# Editing a nanobody against ribonuclease VapC

The starting design is a nanobody (VHH) that sits against a largely helical face of ribonuclease VapC from Actinomycetota. All structures and outcomes here are inferred from computer predictions, not measured.

Target: MTDGRALVVDTSAAIAVLTGEDGAEWLVRTLALADRRYISAASYVELGIVIESRLGPVGTGTAMRFTRDAEIDVVPVEPGVAERALEGWRRFGKGRHPAALNYADCFTYALAVESSLPILCVGNDFARTDVDVLSPD

Starting nanobody: QVQLVESGGGLVQPGGSLRLSCAASGFTISDYIMYWVRQAPGKGPEWLSHMNGELNTIKYTDSVKGRFTISRDNAKNTLYLQMNSLKPDDTAVYYCVAFGYSRGIKLYWGQGTQVTVSS

Predicted structure:
Amino acid sequence: MTDGRALVVDTSAAIAVLTGEDGAEWLVRTLALADRRYISAASYVELGIVIESRLGPVGTGTAMRFTRDAEIDVVPVEPGVAERALEGWRRFGKGRHPAALNYADCFTYALAVESSLPILCVGNDFARTDVDVLSPD
Amino acid sequence: QVQLVESGGGLVQPGGSLRLSCAASGFTISDYIMYWVRQAPGKGPEWLSHMNGELNTIKYTDSVKGRFTISRDNAKNTLYLQMNSLKPDDTAVYYCVAFGYSRGIKLYWGQGTQVTVSS
Repeated sequence: MTDGRALVVDTSAAIAVLTGEDGAEWLVRTLALADRRYISAASYVELGIVIESRLGPVGTGTAMRFTRDAEIDVVPVEPGVAERALEGWRRFGKGRHPAALNYADCFTYALAVESSLPILCVGNDFARTDVDVLSPD
Repeated sequence: QVQLVESGGGLVQPGGSLRLSCAASGFTISDYIMYWVRQAPGKGPEWLSHMNGELNTIKYTDSVKGRFTISRDNAKNTLYLQMNSLKPDDTAVYYCVAFGYSRGIKLYWGQGTQVTVSS
């Protein structure tokens, strides 16, 4: 793709930045240094659900504004990507592997595999898979 | 162009109070996520509090909860940190930090103001 850094944003990183959780400063710096940023459409939906569930109506539209204005490309889930997400679950899914990927994680994983990009995240789930991670931990 | 200028630091006795101010220019603070961060000697930065106007959220780290209050005055484009019941452990340089993403990701730091809590 480029001379610059590119990364896939997991919902956990976006939440931490928006709500000021531990590690937010490192995550903000890492986002700022990237030239290209991507988020799976599945993780975009999860971000919206989590923000609105926590904060009620004030959180409506936050996922759209954040991704648009921070220049994070929302990547559609095509059938091939969906198949790769299912394969990710078979290998690393909750109840099957210590990585314990949940539903949305599998799409972030699939996007990272397809693009050969690291995942920006919080926690250890993706670190226990075969993709590179960028995490404050 | 963009500036964050902290003030209000100084020497104060344990149990005392201080109010820090952060005057912002070159951007509108209500459009940004605003933070207070401190760095004590020999320690890494500690993110104390933030204010996200879009989400109407305010958050504090456990070490300052109940003692410190973040607020803003949009007319003055100024962020505040009211610090009460100060302890020697609160001695640090305090920074105002602005995070925005309205035209790409922006992260701005102030120069810091020293707070010393000592008998």

Numbering is sequential along each chain, without an antibody scheme. The binder's CDR1 reaches target V17 and L18, while CDR2 spans target L18 to G20, L55, V58, T62 and R65. CDR3 covers a mostly nonpolar patch including target V28, L31, A32, F66 and A70, and framework W47 and W109 rest on target E25. Each mutant is compared with the parent, the best design up to that point.

## 1. Position 53

Q: What follows from G to E at position 53, in CDR2?

A: The modelled interface improves greatly, and this mutant becomes the parent. Neither residue holds a steady contact. Binder E54 gains a hydrogen bond to target T62 and binder K59 one to the target T19 backbone, while binder I33, Y35 and H50 lose contacts along target V17 to T19. Replacing flexible glycine may settle the loop differently.

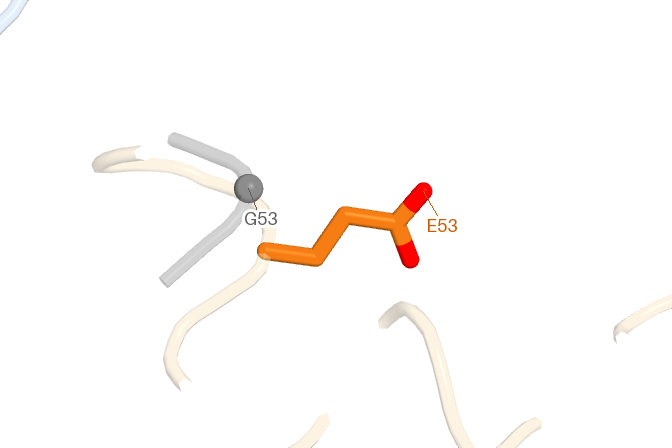
G to E at position 53, with no target residue near enough to draw; close-ups show old side chains gray, new ones orange and target residues blue. The close-ups each come from a single predicted structure, whose polar contacts are dashed; some don't hold up in repeat predictions, and the text doesn't count them.

## 2. Position 52

Q: How does N to F at position 52, in CDR2, fare?

A: Computed binding goes up, and the edit is carried forward. Asparagine hydrogen-bonds to the backbone of target L18, whereas phenylalanine lies against target L18 and T62. Covering nonpolar surface seems worth more here than that bond.

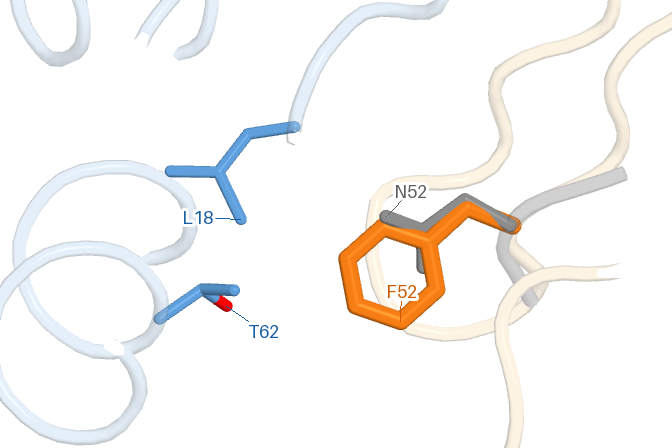
N to F at position 52, with target L18 and T62.

## 3. Position 52

Q: What about F to Y at position 52?

A: The modelled interaction gets much weaker, so phenylalanine stays. Tyrosine keeps target T62 but loses target L18, and binder L107 leaves target A32. The added hydroxyl may lack room or a polar partner.

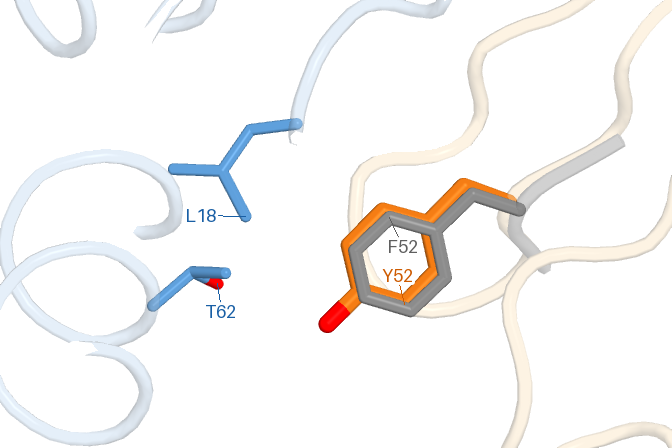
F to Y at position 52, with target L18 and T62.

## 4. Position 50

Q: What does H to T at position 50, in CDR2, do?

A: It is predicted to be deleterious. Histidine rests on target T19 and G20, while threonine makes no lasting contact, probably because it is too short. Binder K59 also loses its bond to target T19.

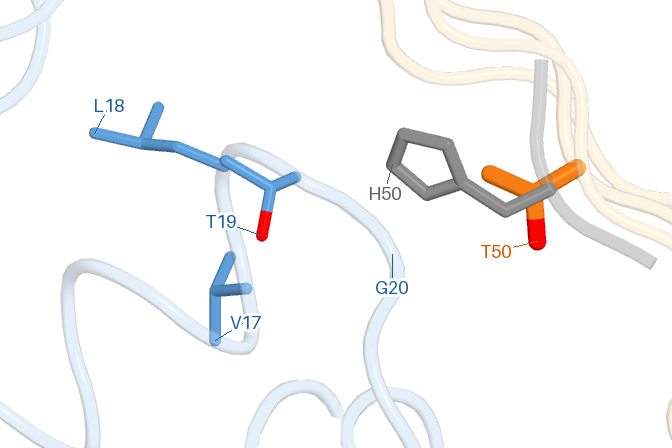
H to T at position 50, with target V17 to G20.

## 5. Position 55

Q: How does L to I at binder position 55, in CDR2, turn out?

A: The modelled interface deteriorates. Both isomers touch target L18, L55 and T62, but binder K59 and L107 lose their contacts with target T19 and A32. Branching nearer the backbone may shift how the binder sits.

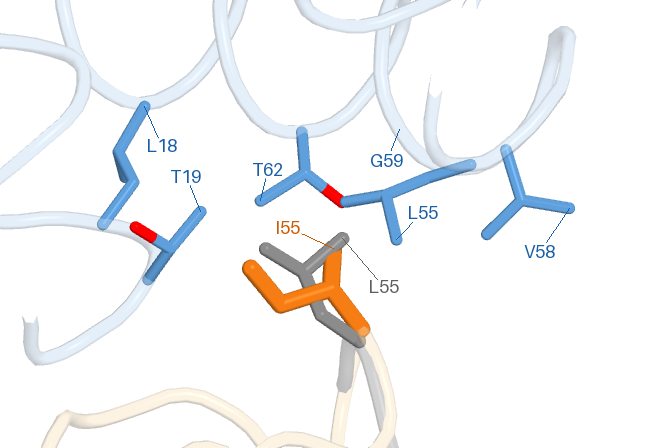
L to I at position 55, with target L18, L55, V58 and T62.

## 6. Position 101

Q: What comes of Y to L at position 101, in CDR3?

A: Computed binding goes down sharply. Tyrosine spans target F66, D69 and A70, but leucine reaches only F66. A new salt bridge from binder R103 to target E71 does not compensate, suggesting that this site needs a broad ring.

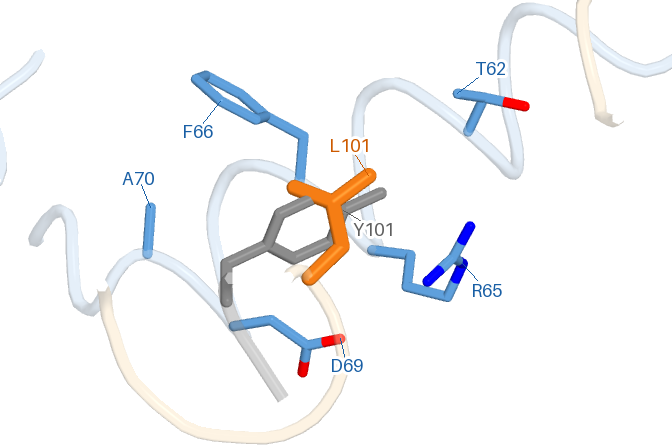
Y to L at position 101, with target F66, D69 and A70.

## 7. Positions 50 and 55

Q: What happens with H to F at position 50 plus L to V at position 55?

A: The modelled interaction gets weaker. Phenylalanine keeps histidine's contacts with target T19 and G20, while the shorter valine holds target L55 and T62 but misses L18. That gap could matter, though the edits cannot be judged separately.

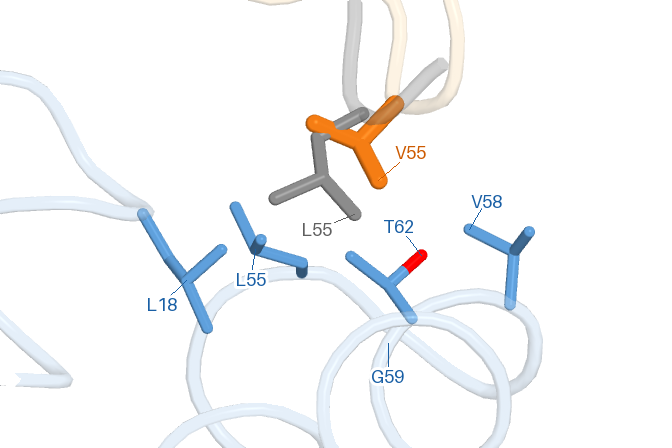
L to V at position 55, with target L18, L55 and T62.

## 8. Positions 57 and 101

Q: How do T to V at position 57, in CDR2, and Y to W at position 101 fare together?

A: The modelled interaction gets stronger, and both edits enter the parent. Binder residue 57 moves from target L55 to T19. Tryptophan keeps target F66, D69 and A70 and adds L18, although binder F52 leaves target L18 and binder H50 and K59 leave target T19. More nonpolar coverage may help, but neither edit earns the credit alone.

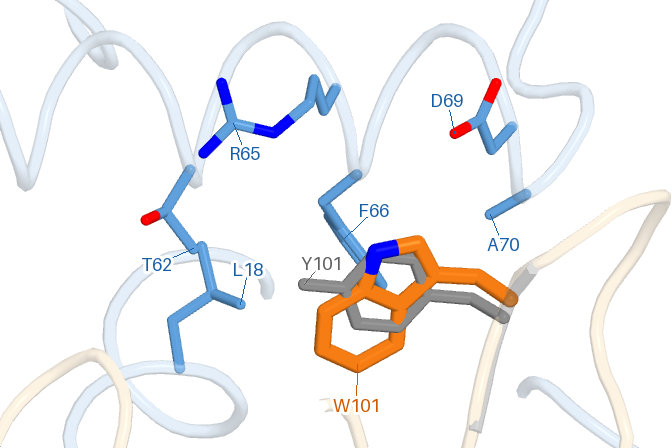
Y to W at position 101, with target L18, F66, D69 and A70.

## 9. Position 105

Q: What is the effect of I to A at position 105, in CDR3?

A: The edit is predicted to be deleterious. Isoleucine nestles among target L31, A32, R37 and A70, while alanine touches only L31. A lone methyl group probably leaves the site underfilled.

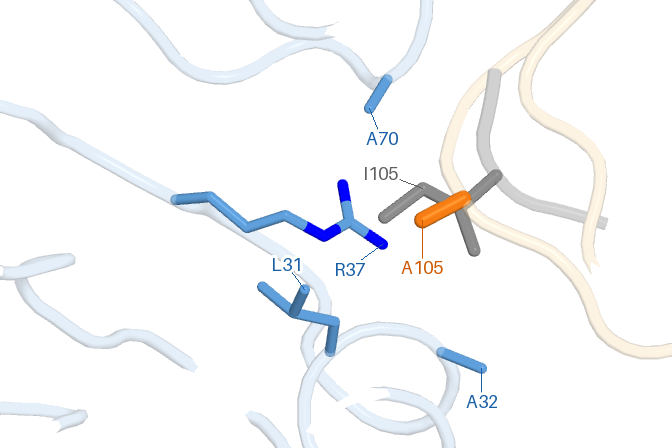
I to A at position 105, with target L31, A32, R37 and A70.

## 10. Positions 28 and 102

Q: What about T to S at position 28, in CDR1, with S to D at position 102, in CDR3?

A: The pair is predicted to be neutral, and the parent stands. Neither position engages the target steadily before or after, which may explain why even an added charge matters little.

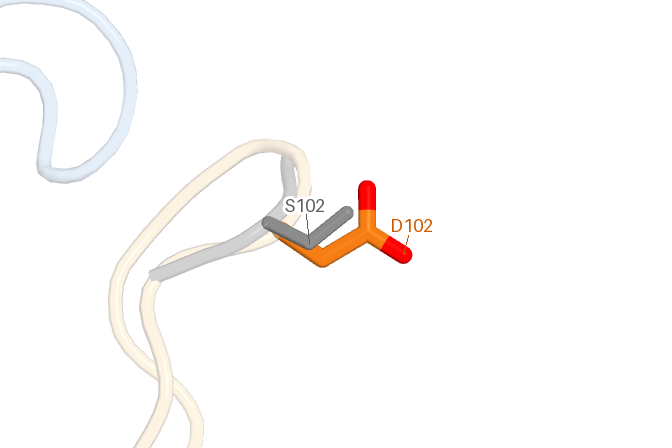
S to D at position 102, with no target residue near enough to draw.

## 11. Positions 35 and 55

Q: What follows from Y to N at position 35, in CDR1, with L to I at position 55?

A: The modelled interface deteriorates markedly. Asparagine loses tyrosine's contact with target E25, isoleucine trades target L18 for V58, and binder F99 leaves target F66. The isoleucine edit alone set back an earlier parent, so both edits may contribute.

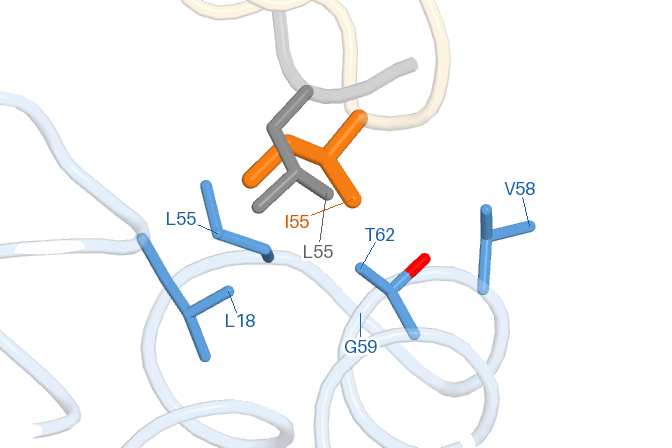
L to I at position 55, with target L18, L55, V58 and T62.

## 12. Position 107

Q: What does L to D at position 107, in CDR3, do?

A: Computed binding goes down steeply. Leucine's contact with target A32 gives way to a salt bridge with target R29. Binder K59 also pairs with target D22, but binder F99 loses target F66. The ion pairs apparently cannot replace the nonpolar packing.

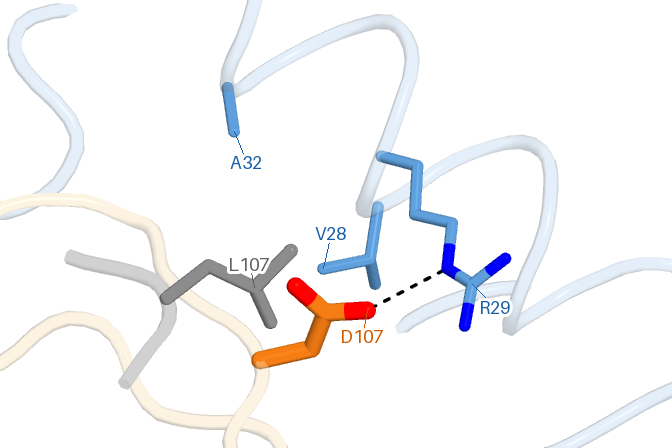
L to D at position 107, with target V28, R29 and A32.

## 13. Position 52

Q: How does F to R at position 52 turn out?

A: It is predicted to be strongly deleterious. Phenylalanine rests on target T62, but the arginine mutant cannot be placed reliably, so its contacts are unknown. A long, charged side chain plausibly clashes with a site that favors a plain ring.

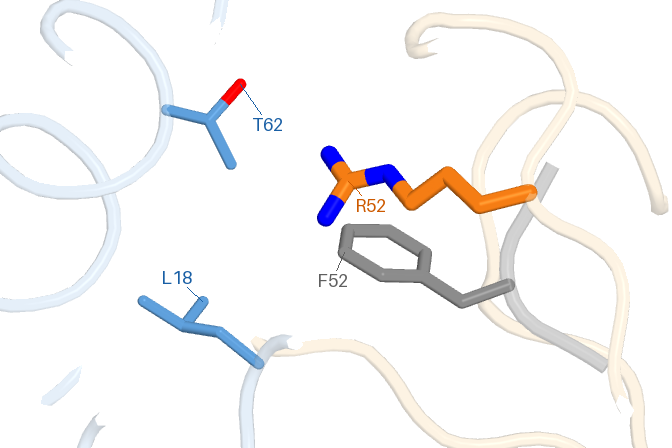
F to R at position 52, with target L18 and T62.

## 14. Position 105

Q: What comes of I to L at position 105?

A: The modelled interaction gets far weaker. Leucine touches the same target residues, L31, A32, R37 and A70, yet binder F99 loses target F66 and binder G104 loses its backbone hydrogen bond to target D69. Isoleucine's shape, as well as its size, may position the loop.

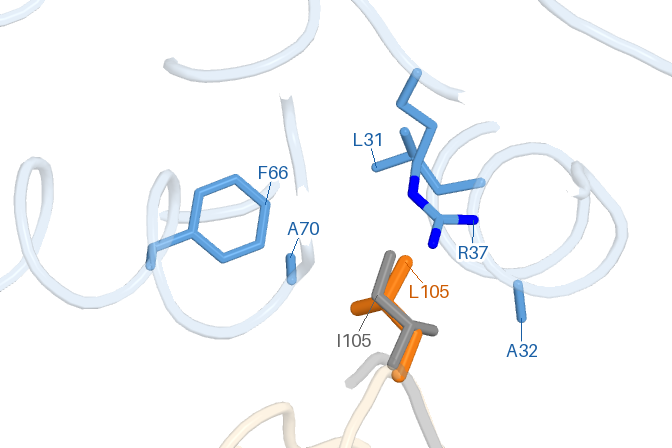
I to L at position 105, with target L31, A32, R37, F66 and A70.

## 15. Position 35

Q: What is the effect of Y to L at position 35?

A: Computed binding is essentially unchanged, and the parent keeps tyrosine. Leucine also leans on target E25, while binder H50 gains a hydrogen bond to the target V17 backbone. The aromatic ring seems dispensable here.

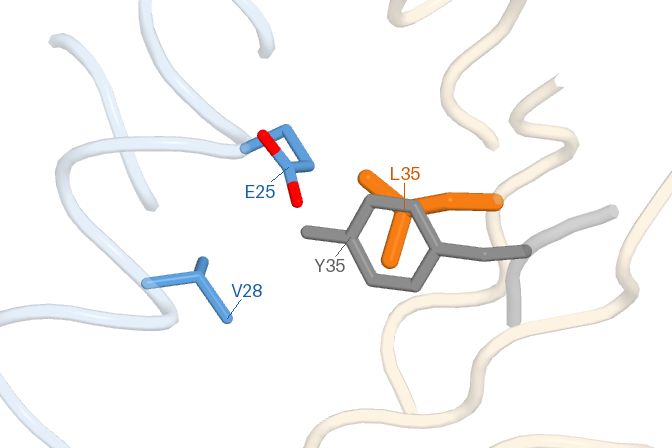
Y to L at position 35, with target E25 and V28.

## 16. Positions 35 and 59

Q: What happens with Y to K at position 35 plus K to R at position 59, in CDR2?

A: The modelled interface deteriorates severely. The parent's residues sit on target E25 and G20, respectively. The new lysine only grazes target A24 and E25, and the arginine skims target T19 to E21. Neither forms a salt bridge with the nearby acids, and either edit could be responsible.

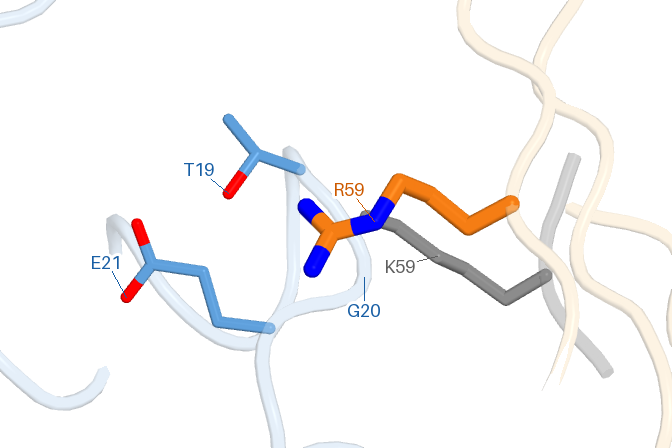
K to R at position 59, with target T19, G20 and E21.

## 17. Positions 57 and 99

Q: How do V to L at position 57 and F to N at position 99, in CDR3, fare?

A: Computed binding goes down a long way. Leucine keeps target T19 and adds target L55. Where phenylalanine lies against target V28 and F66, asparagine merely brushes target V17 and V28, and binder G104 loses its bond to target D69. Removing the ring is a plausible cause, though it is not tested alone.

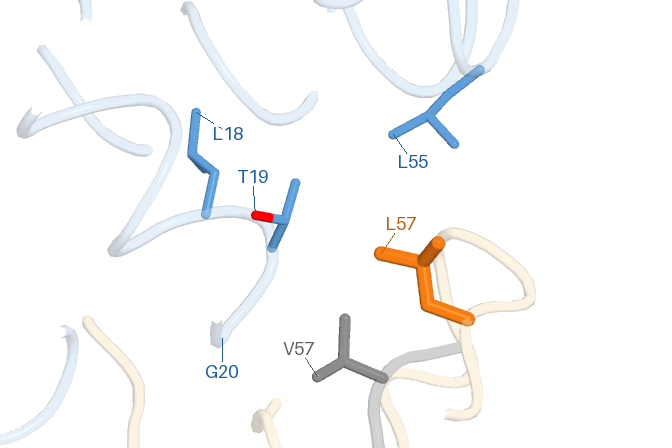
V to L at position 57, with target T19 and L55.

## 18. Position 104

Q: What does G to D at position 104, in CDR3, do?

A: The modelled interaction gets much weaker. Glycine's backbone hydrogen-bonds to that of target D69, whereas aspartate holds no steady contact, and binder F99 leaves target F66. The loop may need glycine's flexibility, and target D69 and E71 may repel the added acid.

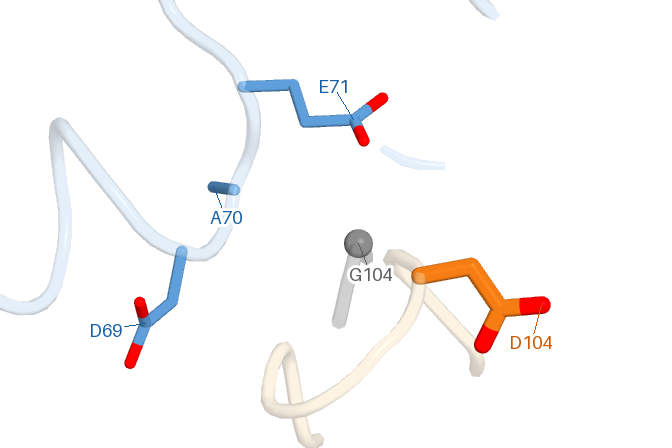
G to D at position 104, with target D69, A70 and E71.

## What the predictions favor

The best design is mutant 8, with a confidently modelled interface that improves greatly on the start. It carries N to F at position 52, G to E at position 53, T to V at position 57 and Y to W at position 101.

Final nanobody: QVQLVESGGGLVQPGGSLRLSCAASGFTISDYIMYWVRQAPGKGPEWLSHMFEELNVIKYTDSVKGRFTISRDNAKNTLYLQMNSLKPDDTAVYYCVAFGWSRGIKLYWGQGTQVTVSS

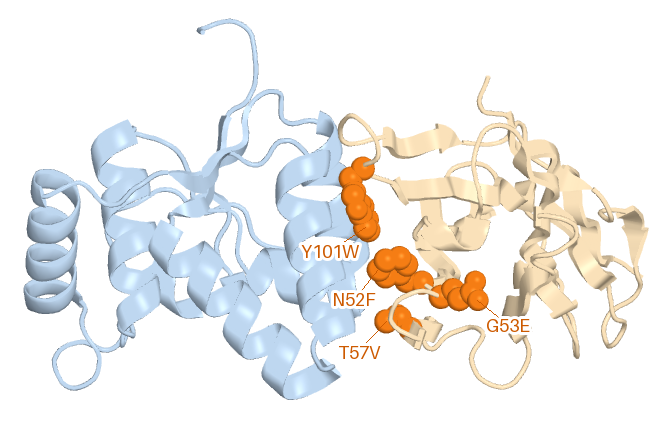
The final complex, with the target pale blue, the binder pale orange and the changed side chains as orange spheres.

In CDR2, the predictions favor a plain aromatic ring at position 52 against target T62, leucine at 55 against target L18, L55 and T62, and histidine over threonine at 50. Glutamate at 53 appears to help indirectly, beside binder E54, which pairs with target R65.

In CDR3, they favor a broad aromatic at 101 over target F66, D69 and A70, glycine at 104 for the backbone bond, isoleucine at 105 and a nonpolar residue at 107. Binder F99 and V57 belong to this packing too, though the evidence comes from paired edits. CDR1 position 35 accepts tyrosine or leucine.

The changes to avoid are shrinking well-packed side chains, swapping isomers at 55 or 105, adding a hydroxyl or positive charge at 52, and placing aspartate at 104 or 107, even when a salt bridge results.